# Reading an Interface: A Minibinder Against Ribonuclease VapC

The target, ribonuclease VapC from Brevundimonas: MTAVIDASVLAKWFVEEDDTAAARRLQKLKLFAPDLLIVETTNVLWKKVRLGGFDSAFLAPAVRVMRHANLTLIDSLTLADRAVEIAVRLNHAVYDCYYLALAEQRNAPMVSADDRLGRKLAAAPGVTPAKIVGLAAFVADLSENHND

The starting binder, an 89-residue minibinder: ELSDEEYEKYKKTILKLAKKLYKEYKKAGKKFTMNVFFKAFAKAAAKENLEEFEELAEDVDDEDEDVLADLETYASVGAAYFEDVQKKR

Folding the sequences together gives this model.
Amino acid sequence: MTAVIDASVLAKWFVEEDDTAAARRLQKLKLFAPDLLIVETTNVLWKKVRLGGFDSAFLAPAVRVMRHANLTLIDSLTLADRAVEIAVRLNHAVYDCYYLALAEQRNAPMVSADDRLGRKLAAAPGVTPAKIVGLAAFVADLSENHND
Amino acid sequence: ELSDEEYEKYKKTILKLAKKLYKEYKKAGKKFTMNVFFKAFAKAAAKENLEEFEELAEDVDDEDEDVLADLETYASVGAAYFEDVQKKR
């Protein structure tokens, strides 16, 4: 089983939140993301460092862990034309639409812990065949239907 | 810099420590988090006591997927951290 993940999911590997265990279980899957994911996730961790919630000594190690993950990073340049088309039709920030473009290309769900883009996509049928699934729902389904 | 093969070797060794600490905290009814592991591991890594990790027994049941995912993440970050400590030496 494969999935496209965003920074709301990947950051939870390193920050203790209620759904961190669920996010960490995705490490067993073949994961895909635009390469901008690393930039976004690093910035999330840096914000946690400034607030005292993450030790700066482990910031660079955490970034290297992302490199060793079962995570294939796709050159965002190859997604740009399609991401722009989606962003225009959704009237939405273009960098989020790179994840949708990749999910469409890979015929795989986009898994996110933030439901805002999913609600917007549901209100605009026909923009993309890509599906967004919430982190908790995705992991629950994974546990029950592992046979597929 | 460590090769991918050396990194995986260190990760495997550090995972044994994480499993041992998890068992100890579970018996004590204490929460075992990434910060708890890192505090213990950073202290050991500063002393270059990797051999001490290699002697640790492994007795955590692998059936708990949530626990295994946590411990593997701790070991991955620990191995990357250990690489940084070795470079400063």

VapC proteins are the toxin halves of bacterial toxin–antitoxin pairs, and they cut RNA. The site here combines greasy and charged surface. Target residues Trp13, Phe14, Ala57, Phe58, Pro61, Ala62 and Val65 supply the greasy part. Arg24, Arg25, Lys28 and Arg64 bring positive charge, Glu16 is acidic, and His68 sits at one edge. The binder covers this mostly with helix 4, helped by helix 2 and a little of helix 1.

Everything below, structures and outcomes alike, was computed; nothing was measured at the bench. Each mutant is compared with the current lead, which at first is the starting binder.

## Helix 4 and the target's basic helix

I'd be much obliged if you could tell me whether Asp4→Asn + Asp66→Lys + Ser76→Arg improves this binder's affinity for the target.

Prediction: No, affinity drops, and the lead stays. In the lead, binder Asp66 pairs with target Arg25, Ser76 rests on Val65, and Asp4 grazes His68. In the mutant, none of the three is placed reliably. Lysine at 66 probably repels Arg25, though the trio can't be separated.

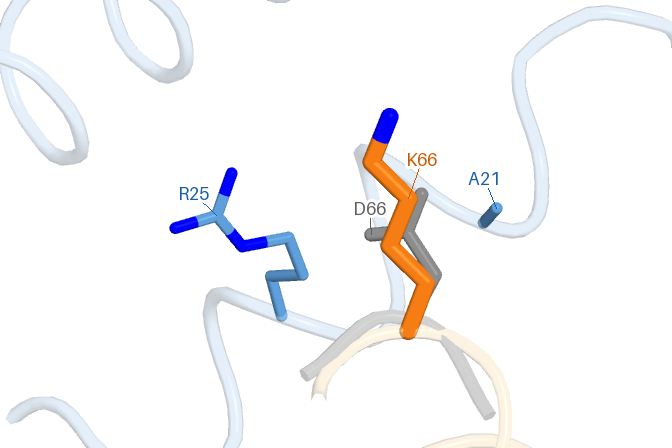
Asp66→Lys near target Ala21 and Arg25, with the old side chain gray, the new one orange and the target blue. Each close-up shows one of several predicted models, with close polar atoms joined by dashes; some don't hold up in repeat predictions, and the text doesn't count them.

If Asp70→Glu were the only difference from the current lead, would binding remain the same?

Prediction: Yes, it would remain about the same, so the lead stays. Asp70, on helix 4, contacts target Arg24 and forms a salt bridge with it. Glu70 keeps the contact but not the modelled salt bridge. The negative charge is retained, which may be why little changes.

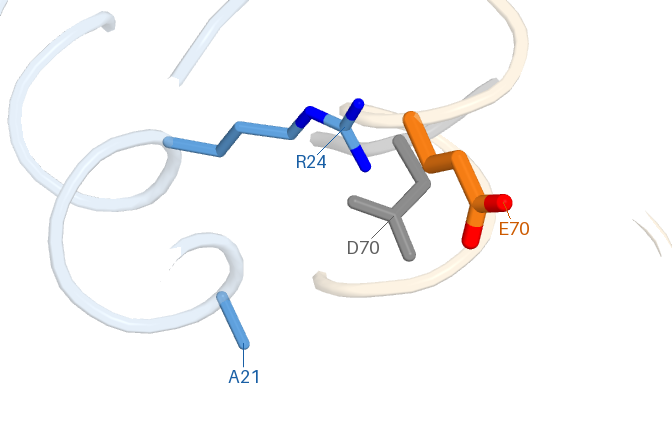
Asp70→Glu, with target Ala21 and Arg24.

Is it true that Ala69→Leu would leave binding to the target unaffected?

Prediction: No, binding would rise by a large margin, and this mutant becomes the current lead. Ala69 lies against target Arg24 and Arg25; Leu69 covers both and reaches Lys28 as well. Its larger greasy side chain likely buries more of those long side chains, enough to outweigh a lost hydrogen bond between Tyr74 and Arg24.

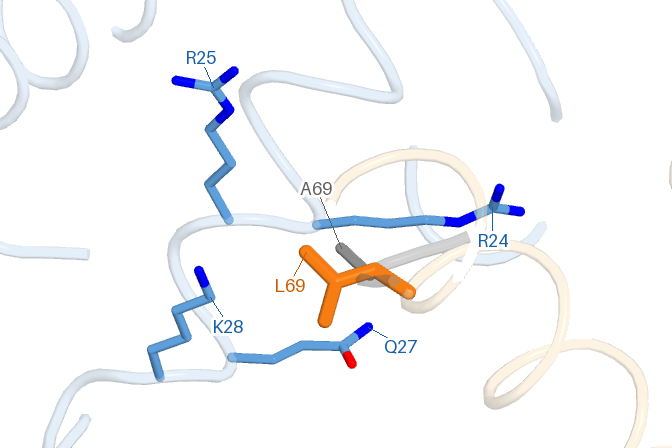
Ala69→Leu, with target Arg24, Arg25, Gln27 and Lys28.

If we now make Leu69→Phe, do we lose affinity?

Prediction: Yes, affinity falls, and the lead keeps Leu69. The leucine's broad contact with Arg24, Arg25 and Lys28 shrinks to a light touch on Arg24 and Gln27. Binder Asp66 also loses its salt bridge with Arg25. A flat, rigid ring probably follows this surface less well than leucine does.

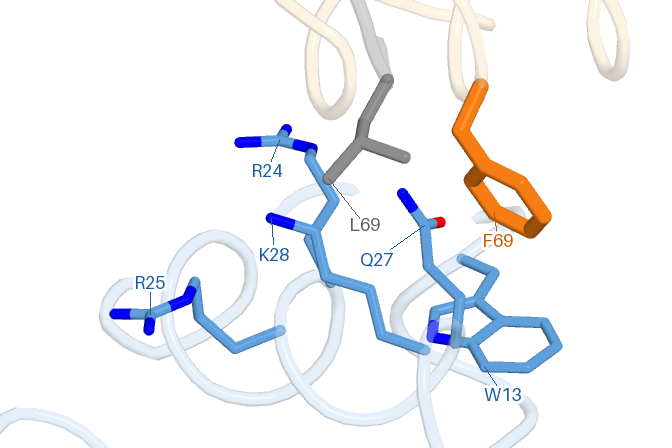
Leu69→Phe, with target Trp13, Arg24, Arg25, Gln27 and Lys28.

Would Glu65→Tyr hurt how this binder sticks to the target?

Prediction: Yes, it's expected to hurt, so the lead is unchanged. Glu65, one turn before Leu69, forms a salt bridge with target Lys28. Tyr65 only skims Arg25 and Lys28. Tyrosine is neutral here, so the likely cost is the lost charge pairing.

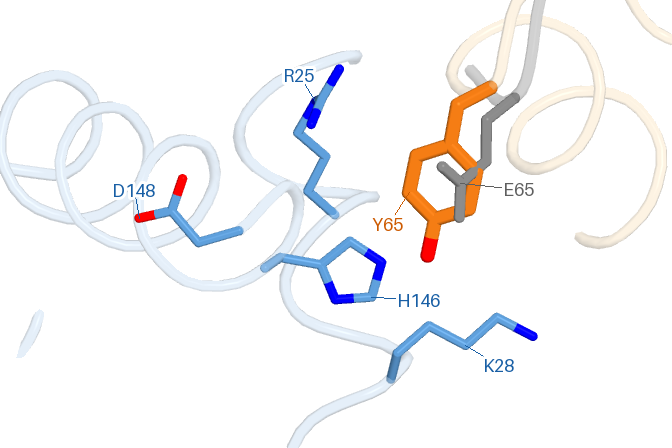
Glu65→Tyr, with target Arg25, Lys28, His146 and Asp148.

## Helix 2 and the greasy groove

Does Met34→Trp + Glu83→Arg improve the binder's affinity for the target?

Prediction: No, affinity drops sharply, and the lead stays. Met34, at the start of helix 2, covers target Phe14 and Glu16, and its backbone hydrogen-bonds to Glu16. Glu83, on helix 4, lies lightly against Arg64. Neither replacement is placed with confidence. Arg83 would put positive charge near Arg64, a plausible problem, but the pair leaves the blame shared.

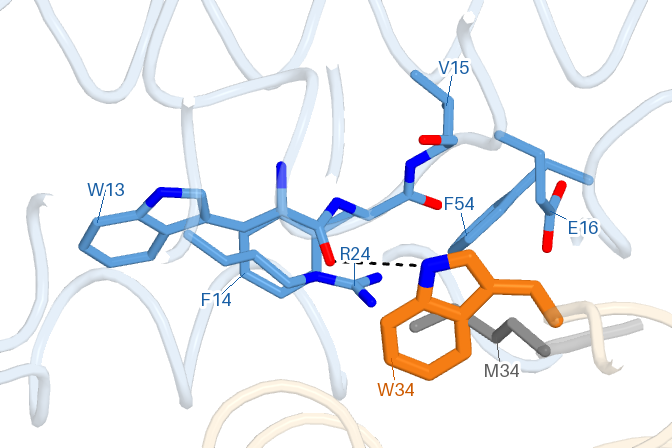
Met34→Trp, with target Trp13, Phe14, Val15, Glu16, Arg24 and Phe54.

If Val77→Phe were the only change to the current lead, would binding hold?

Prediction: No, it would decrease by a large margin, and Val77 stays. This helix 4 residue nestles among target Phe14, Phe58, Pro61, Ala62 and Val65. Phe77 keeps all of these but Val65, while neighbors suffer: Tyr74 leaves Glu16, Tyr81 leaves Ala57, and the backbone of Ala80 loses its hydrogen bond to Arg64. The larger ring probably crowds a snug spot.

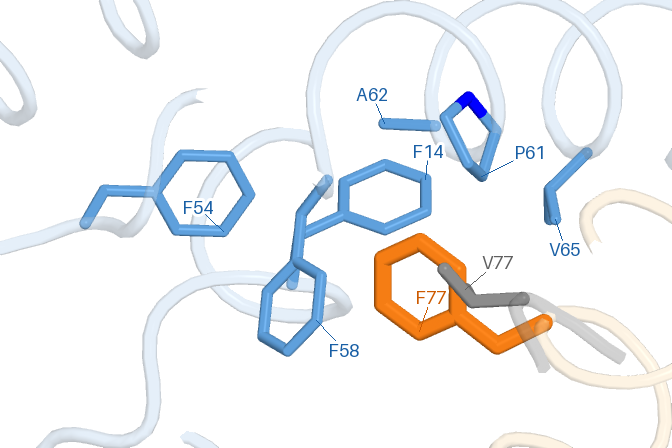
Val77→Phe, with target Phe14, Phe54, Phe58, Pro61, Ala62 and Val65.

Would Asp66→Leu + Ala80→Ile leave binding unaffected?

Prediction: No, binding would drop steeply, so the lead stands. Asp66 holds a salt bridge with target Arg25. Ala80 sits on Pro61, with a backbone hydrogen bond to Arg64. The model finds no dependable placement for either new residue. Leucine cannot replace the charge at 66, a likely part of the loss, but the share due to Ile80 is unknown.

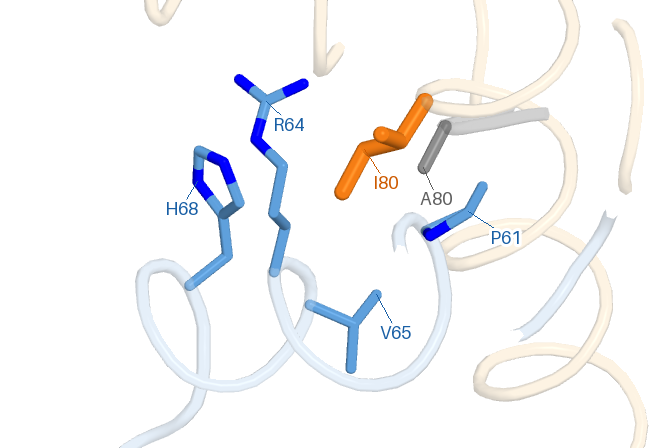
Ala80→Ile, with target Pro61, Arg64, Val65 and His68.

If we make Ala42→Tyr + Tyr81→Leu, do we lose affinity?

Prediction: Yes, affinity falls, and the lead is kept. Ala42, on helix 2, lightly meets target Phe58; Tyr42 finds no lasting partner. Tyr81, on helix 4, covers Ala57, Phe58 and Pro61, whereas Leu81 keeps only Pro61. Val77 also loses several contacts. The smaller side chain at 81 probably leaves greasy surface exposed, though Tyr42 may contribute.

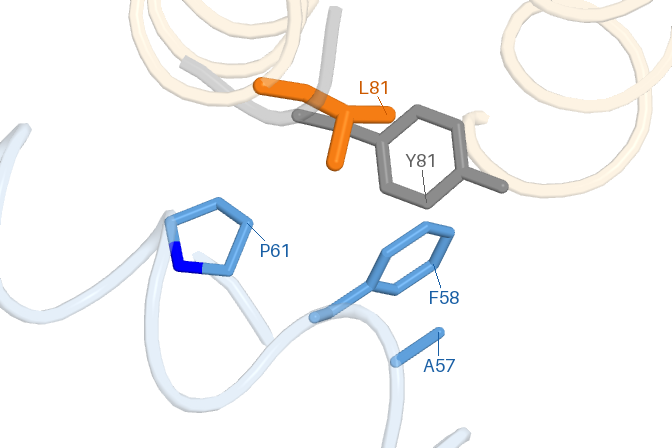
Tyr81→Leu, with target Ala57, Phe58 and Pro61.

Would Phe38→Pro + Leu69→Met hurt binding to the target?

Prediction: Yes, it should hurt, so neither mutation is carried forward. Both Phe38 and Pro38, on helix 2, touch target Phe58. Met69 keeps Arg24 and Lys28 but gives up Arg25. Nearby, Met34 loses its backbone hydrogen bond to Glu16. Proline often sits poorly within a helix, which may matter here, but the two effects are not separated.

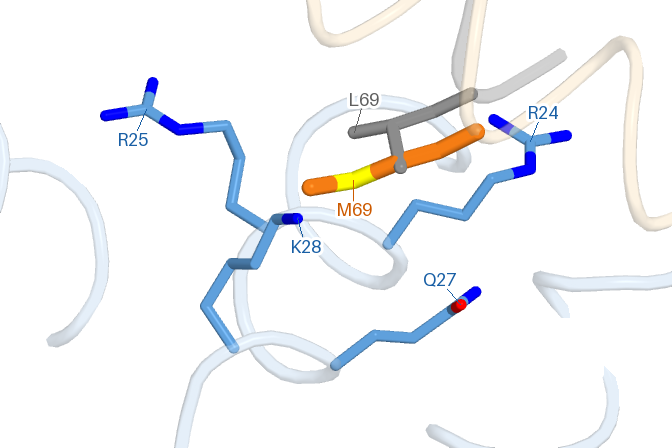
Leu69→Met, with target Arg24, Arg25, Gln27 and Lys28.

## Charges and contacts across both helices

Can you tell me whether Glu65→Lys + Ser76→Leu + Asp84→Phe improves affinity?

Prediction: No, affinity drops by a wide margin, and the lead stays. Glu65 and Asp84 form salt bridges with target Lys28 and Arg64. Lys65 instead places like charge beside Lys28, and Phe84 trades its salt bridge for contact with Ala60 and Pro61. Leu76 still meets Val65, as Ser76 did. Lost charge pairing is the likeliest reason, without isolating either site.

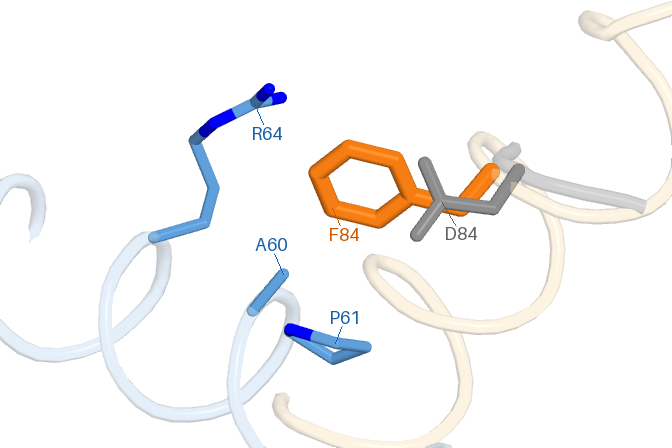
Asp84→Phe, with target Ala60, Pro61 and Arg64.

If Phe38→Asn + Asp70→Glu were the only difference from the current lead, would binding remain the same?

Prediction: No, it would increase, and this double mutant becomes the current lead. Asn38 still touches target Phe58. Glu70 stays against Arg24 without the salt bridge and comes near acidic Glu16. Elsewhere, Met34 reaches Phe54, and the side chain of Asn35 hydrogen-bonds to the backbone of Asp55. The smaller residue at 38 may let helix 2 settle better, but the contacts don't settle the matter. Asp70→Glu alone was about neutral, though in an earlier lead.

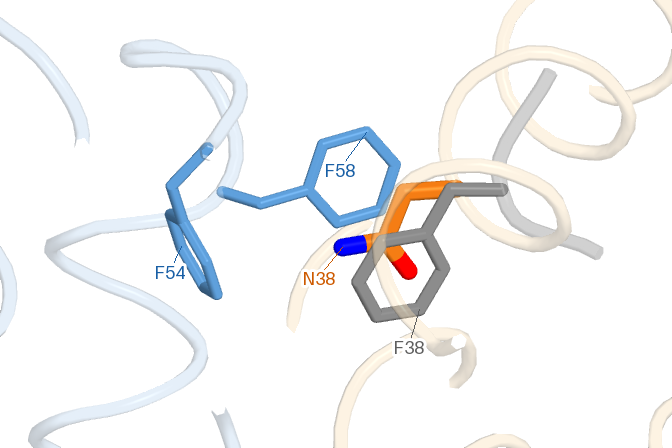
Phe38→Asn, with target Phe54 and Phe58.

Is it true that Tyr74→Phe would leave binding unaffected?

Prediction: No, binding would drop, so Tyr74 stays. Tyr74, on helix 4, lightly meets target Glu16 and Arg24; Phe74 keeps only Arg24. Leu69 also loses contact with Arg24 and Arg25. The two side chains differ by one hydroxyl, so the loss of that polar group is the probable cause. A new Glu70 salt bridge with Arg24 does not make up for it.

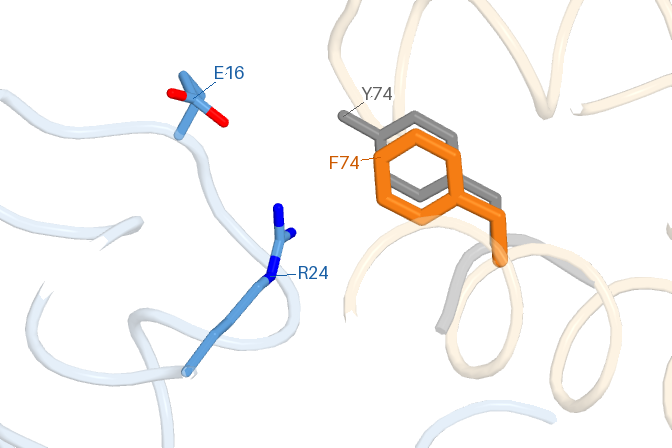
Tyr74→Phe, with target Glu16 and Arg24.

## The His68 edge and the ends of helix 4

If we make Asp4→Glu + Tyr7→Phe + Ala80→Leu, do we lose affinity?

Prediction: No, we gain it, and the triple mutant becomes the current lead. On helix 1, Glu4 hydrogen-bonds to target His68, where Asp4 had no stable contact, and Phe7 moves from a faint touch on Val65 to His68. On helix 4, Leu80 extends contact from Pro61 to Arg64, Val65 and His68, keeping its backbone hydrogen bond to Arg64. Greater greasy coverage probably helps, but the three share the credit.

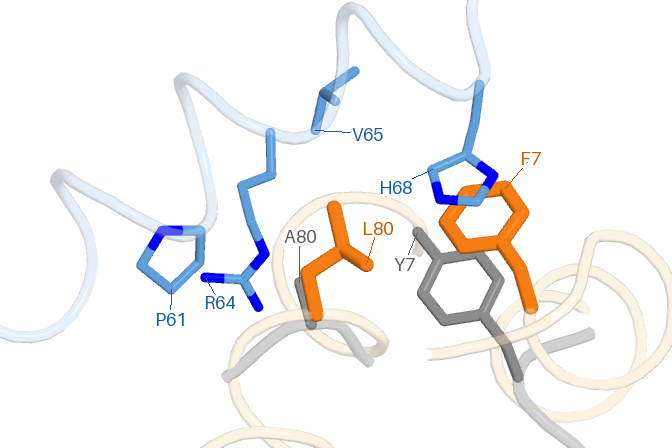
Tyr7→Phe and Ala80→Leu, with target Pro61, Arg64, Val65 and His68.

Would Tyr74→Ser + Ser76→Met hurt how this binder sticks to the target?

Prediction: Yes, it's predicted to hurt badly, and the lead stays. Tyr74 hydrogen-bonds to target Glu16; Ser74 makes no lasting contact, probably because it is too short. Met76 keeps Val65 and adds His68, yet Glu4 and Phe7 both lose His68. The pair alone can't apportion the damage.

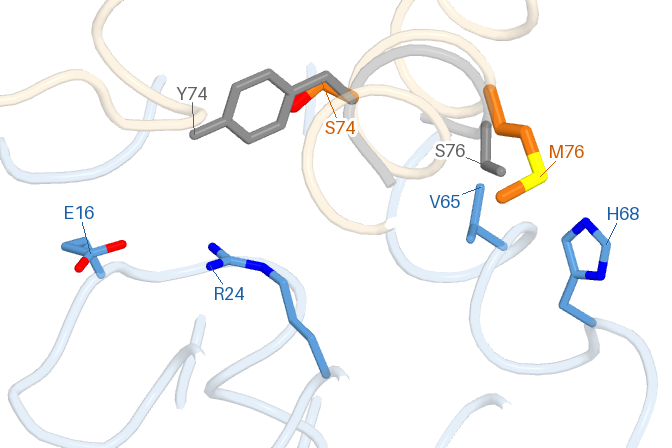
Tyr74→Ser and Ser76→Met, with target Glu16, Arg24, Val65 and His68.

Does Asp62→Ile + Ser76→Met improve this binder's affinity?

Prediction: No, affinity is steady, and the lead is unchanged. Residue 62 lies in a loop without steady contact to the target, before or after. Met76 rests on target Val65, just as Ser76 does. That similarity fits the flat result, and suggests methionine at 76 is tolerable, at least in this pairing.

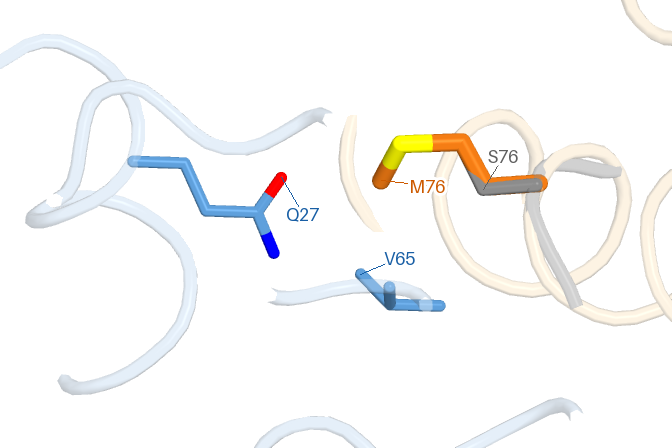
Ser76→Met, with target Gln27 and Val65.

If Phe32→Tyr + Val60→Ile + Gln86→Glu were the only difference from the current lead, would binding remain the same?

Prediction: No, it would decrease, so the lead stays. None of these positions, two in loops and one near the end of helix 4, steadily touches the target in either version. Elsewhere, Asn35 loses its hydrogen bond to the backbone of Gly53, and Thr73 leaves Trp13 and Phe14. The effect may be indirect; the contacts don't show how it arises.

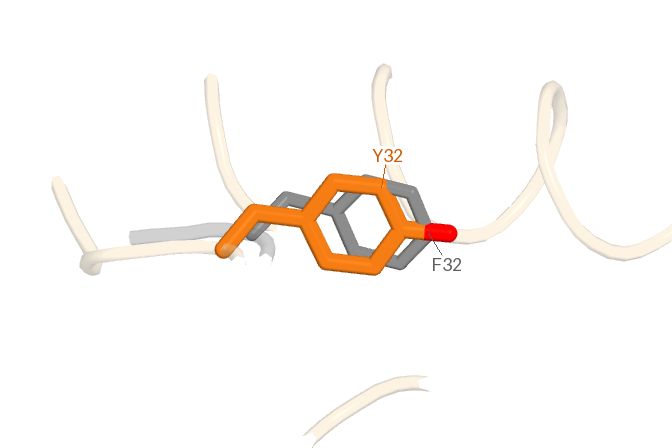
Phe32→Tyr, with no target residue close enough to be drawn.

Would Leu69→Ala + Tyr74→Ala + Leu80→Phe leave binding to the target unaffected?

Prediction: No, binding would drop heavily, and the lead survives. Ala69 retains only a faint touch on target Arg24, and Ala74 loses the hydrogen bond to Glu16. Phe80 keeps every contact Leu80 made. The contacts therefore point to the two shortened side chains, though the mutations were not tested apart.

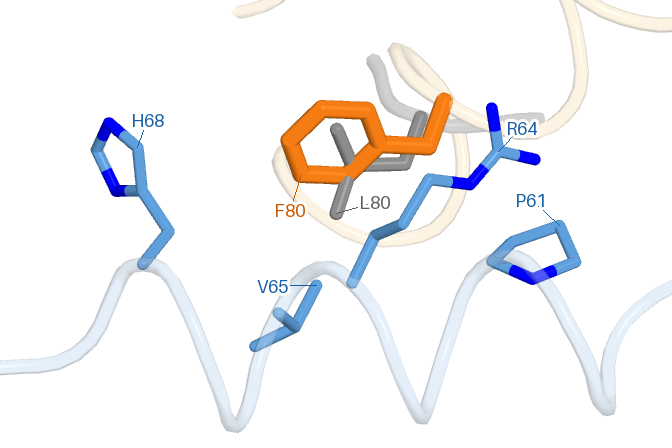
Leu80→Phe, with target Pro61, Arg64, Val65 and His68.

The overall best is thus the Asp4→Glu + Tyr7→Phe + Ala80→Leu mutant, which also carries Ala69→Leu, Phe38→Asn and Asp70→Glu. It is predicted to bind far better than the starting binder: ELSEEEFEKYKKTILKLAKKLYKEYKKAGKKFTMNVFNKAFAKAAAKENLEEFEELAEDVDDEDEDVLLELETYASVGALYFEDVQKKR

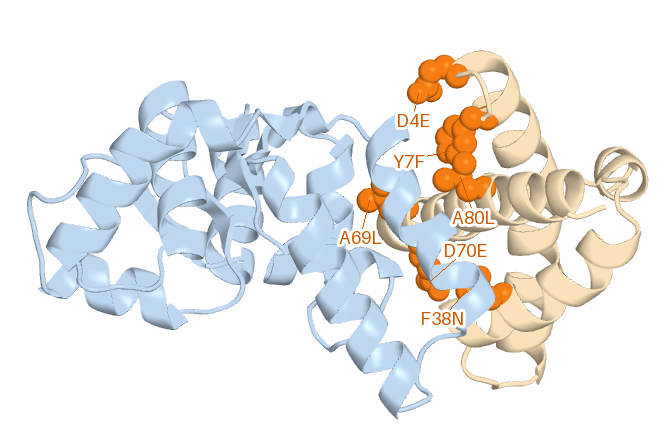
The whole final complex, target pale blue and binder pale orange, with side chains that differ from the start as orange spheres.

## What this target wants from a binder

The predictions favor leucine at 69, lying across Arg24, Arg25 and Lys28. Alanine and phenylalanine each did worse in a direct comparison, and methionine did worse alongside Phe38→Pro.

Around it, they favor acidic residues: 65 and 66 facing Lys28 and Arg25, 70 near Arg24, and 83 and 84 facing Arg64. Losing the acid at 65 alone was costly. The evidence at 66, 83 and 84 comes only from combinations, but lysine or arginine facing these basic residues looks best avoided.

In the greasy groove, valine at 77 suits the space better than phenylalanine. Met34, Ala42 and Tyr81 are worth keeping, more tentatively, since their replacements came in pairs. Tyr74 wants both its ring and its hydroxyl, near Glu16.

At the His68 edge, Glu4, Phe7 and Leu80 work as a set, with individual credit unresolved. Asn38 also arrived in a winning pair. Finally, residues that never touch the target still deserve care: changing three of them together was predicted to weaken binding.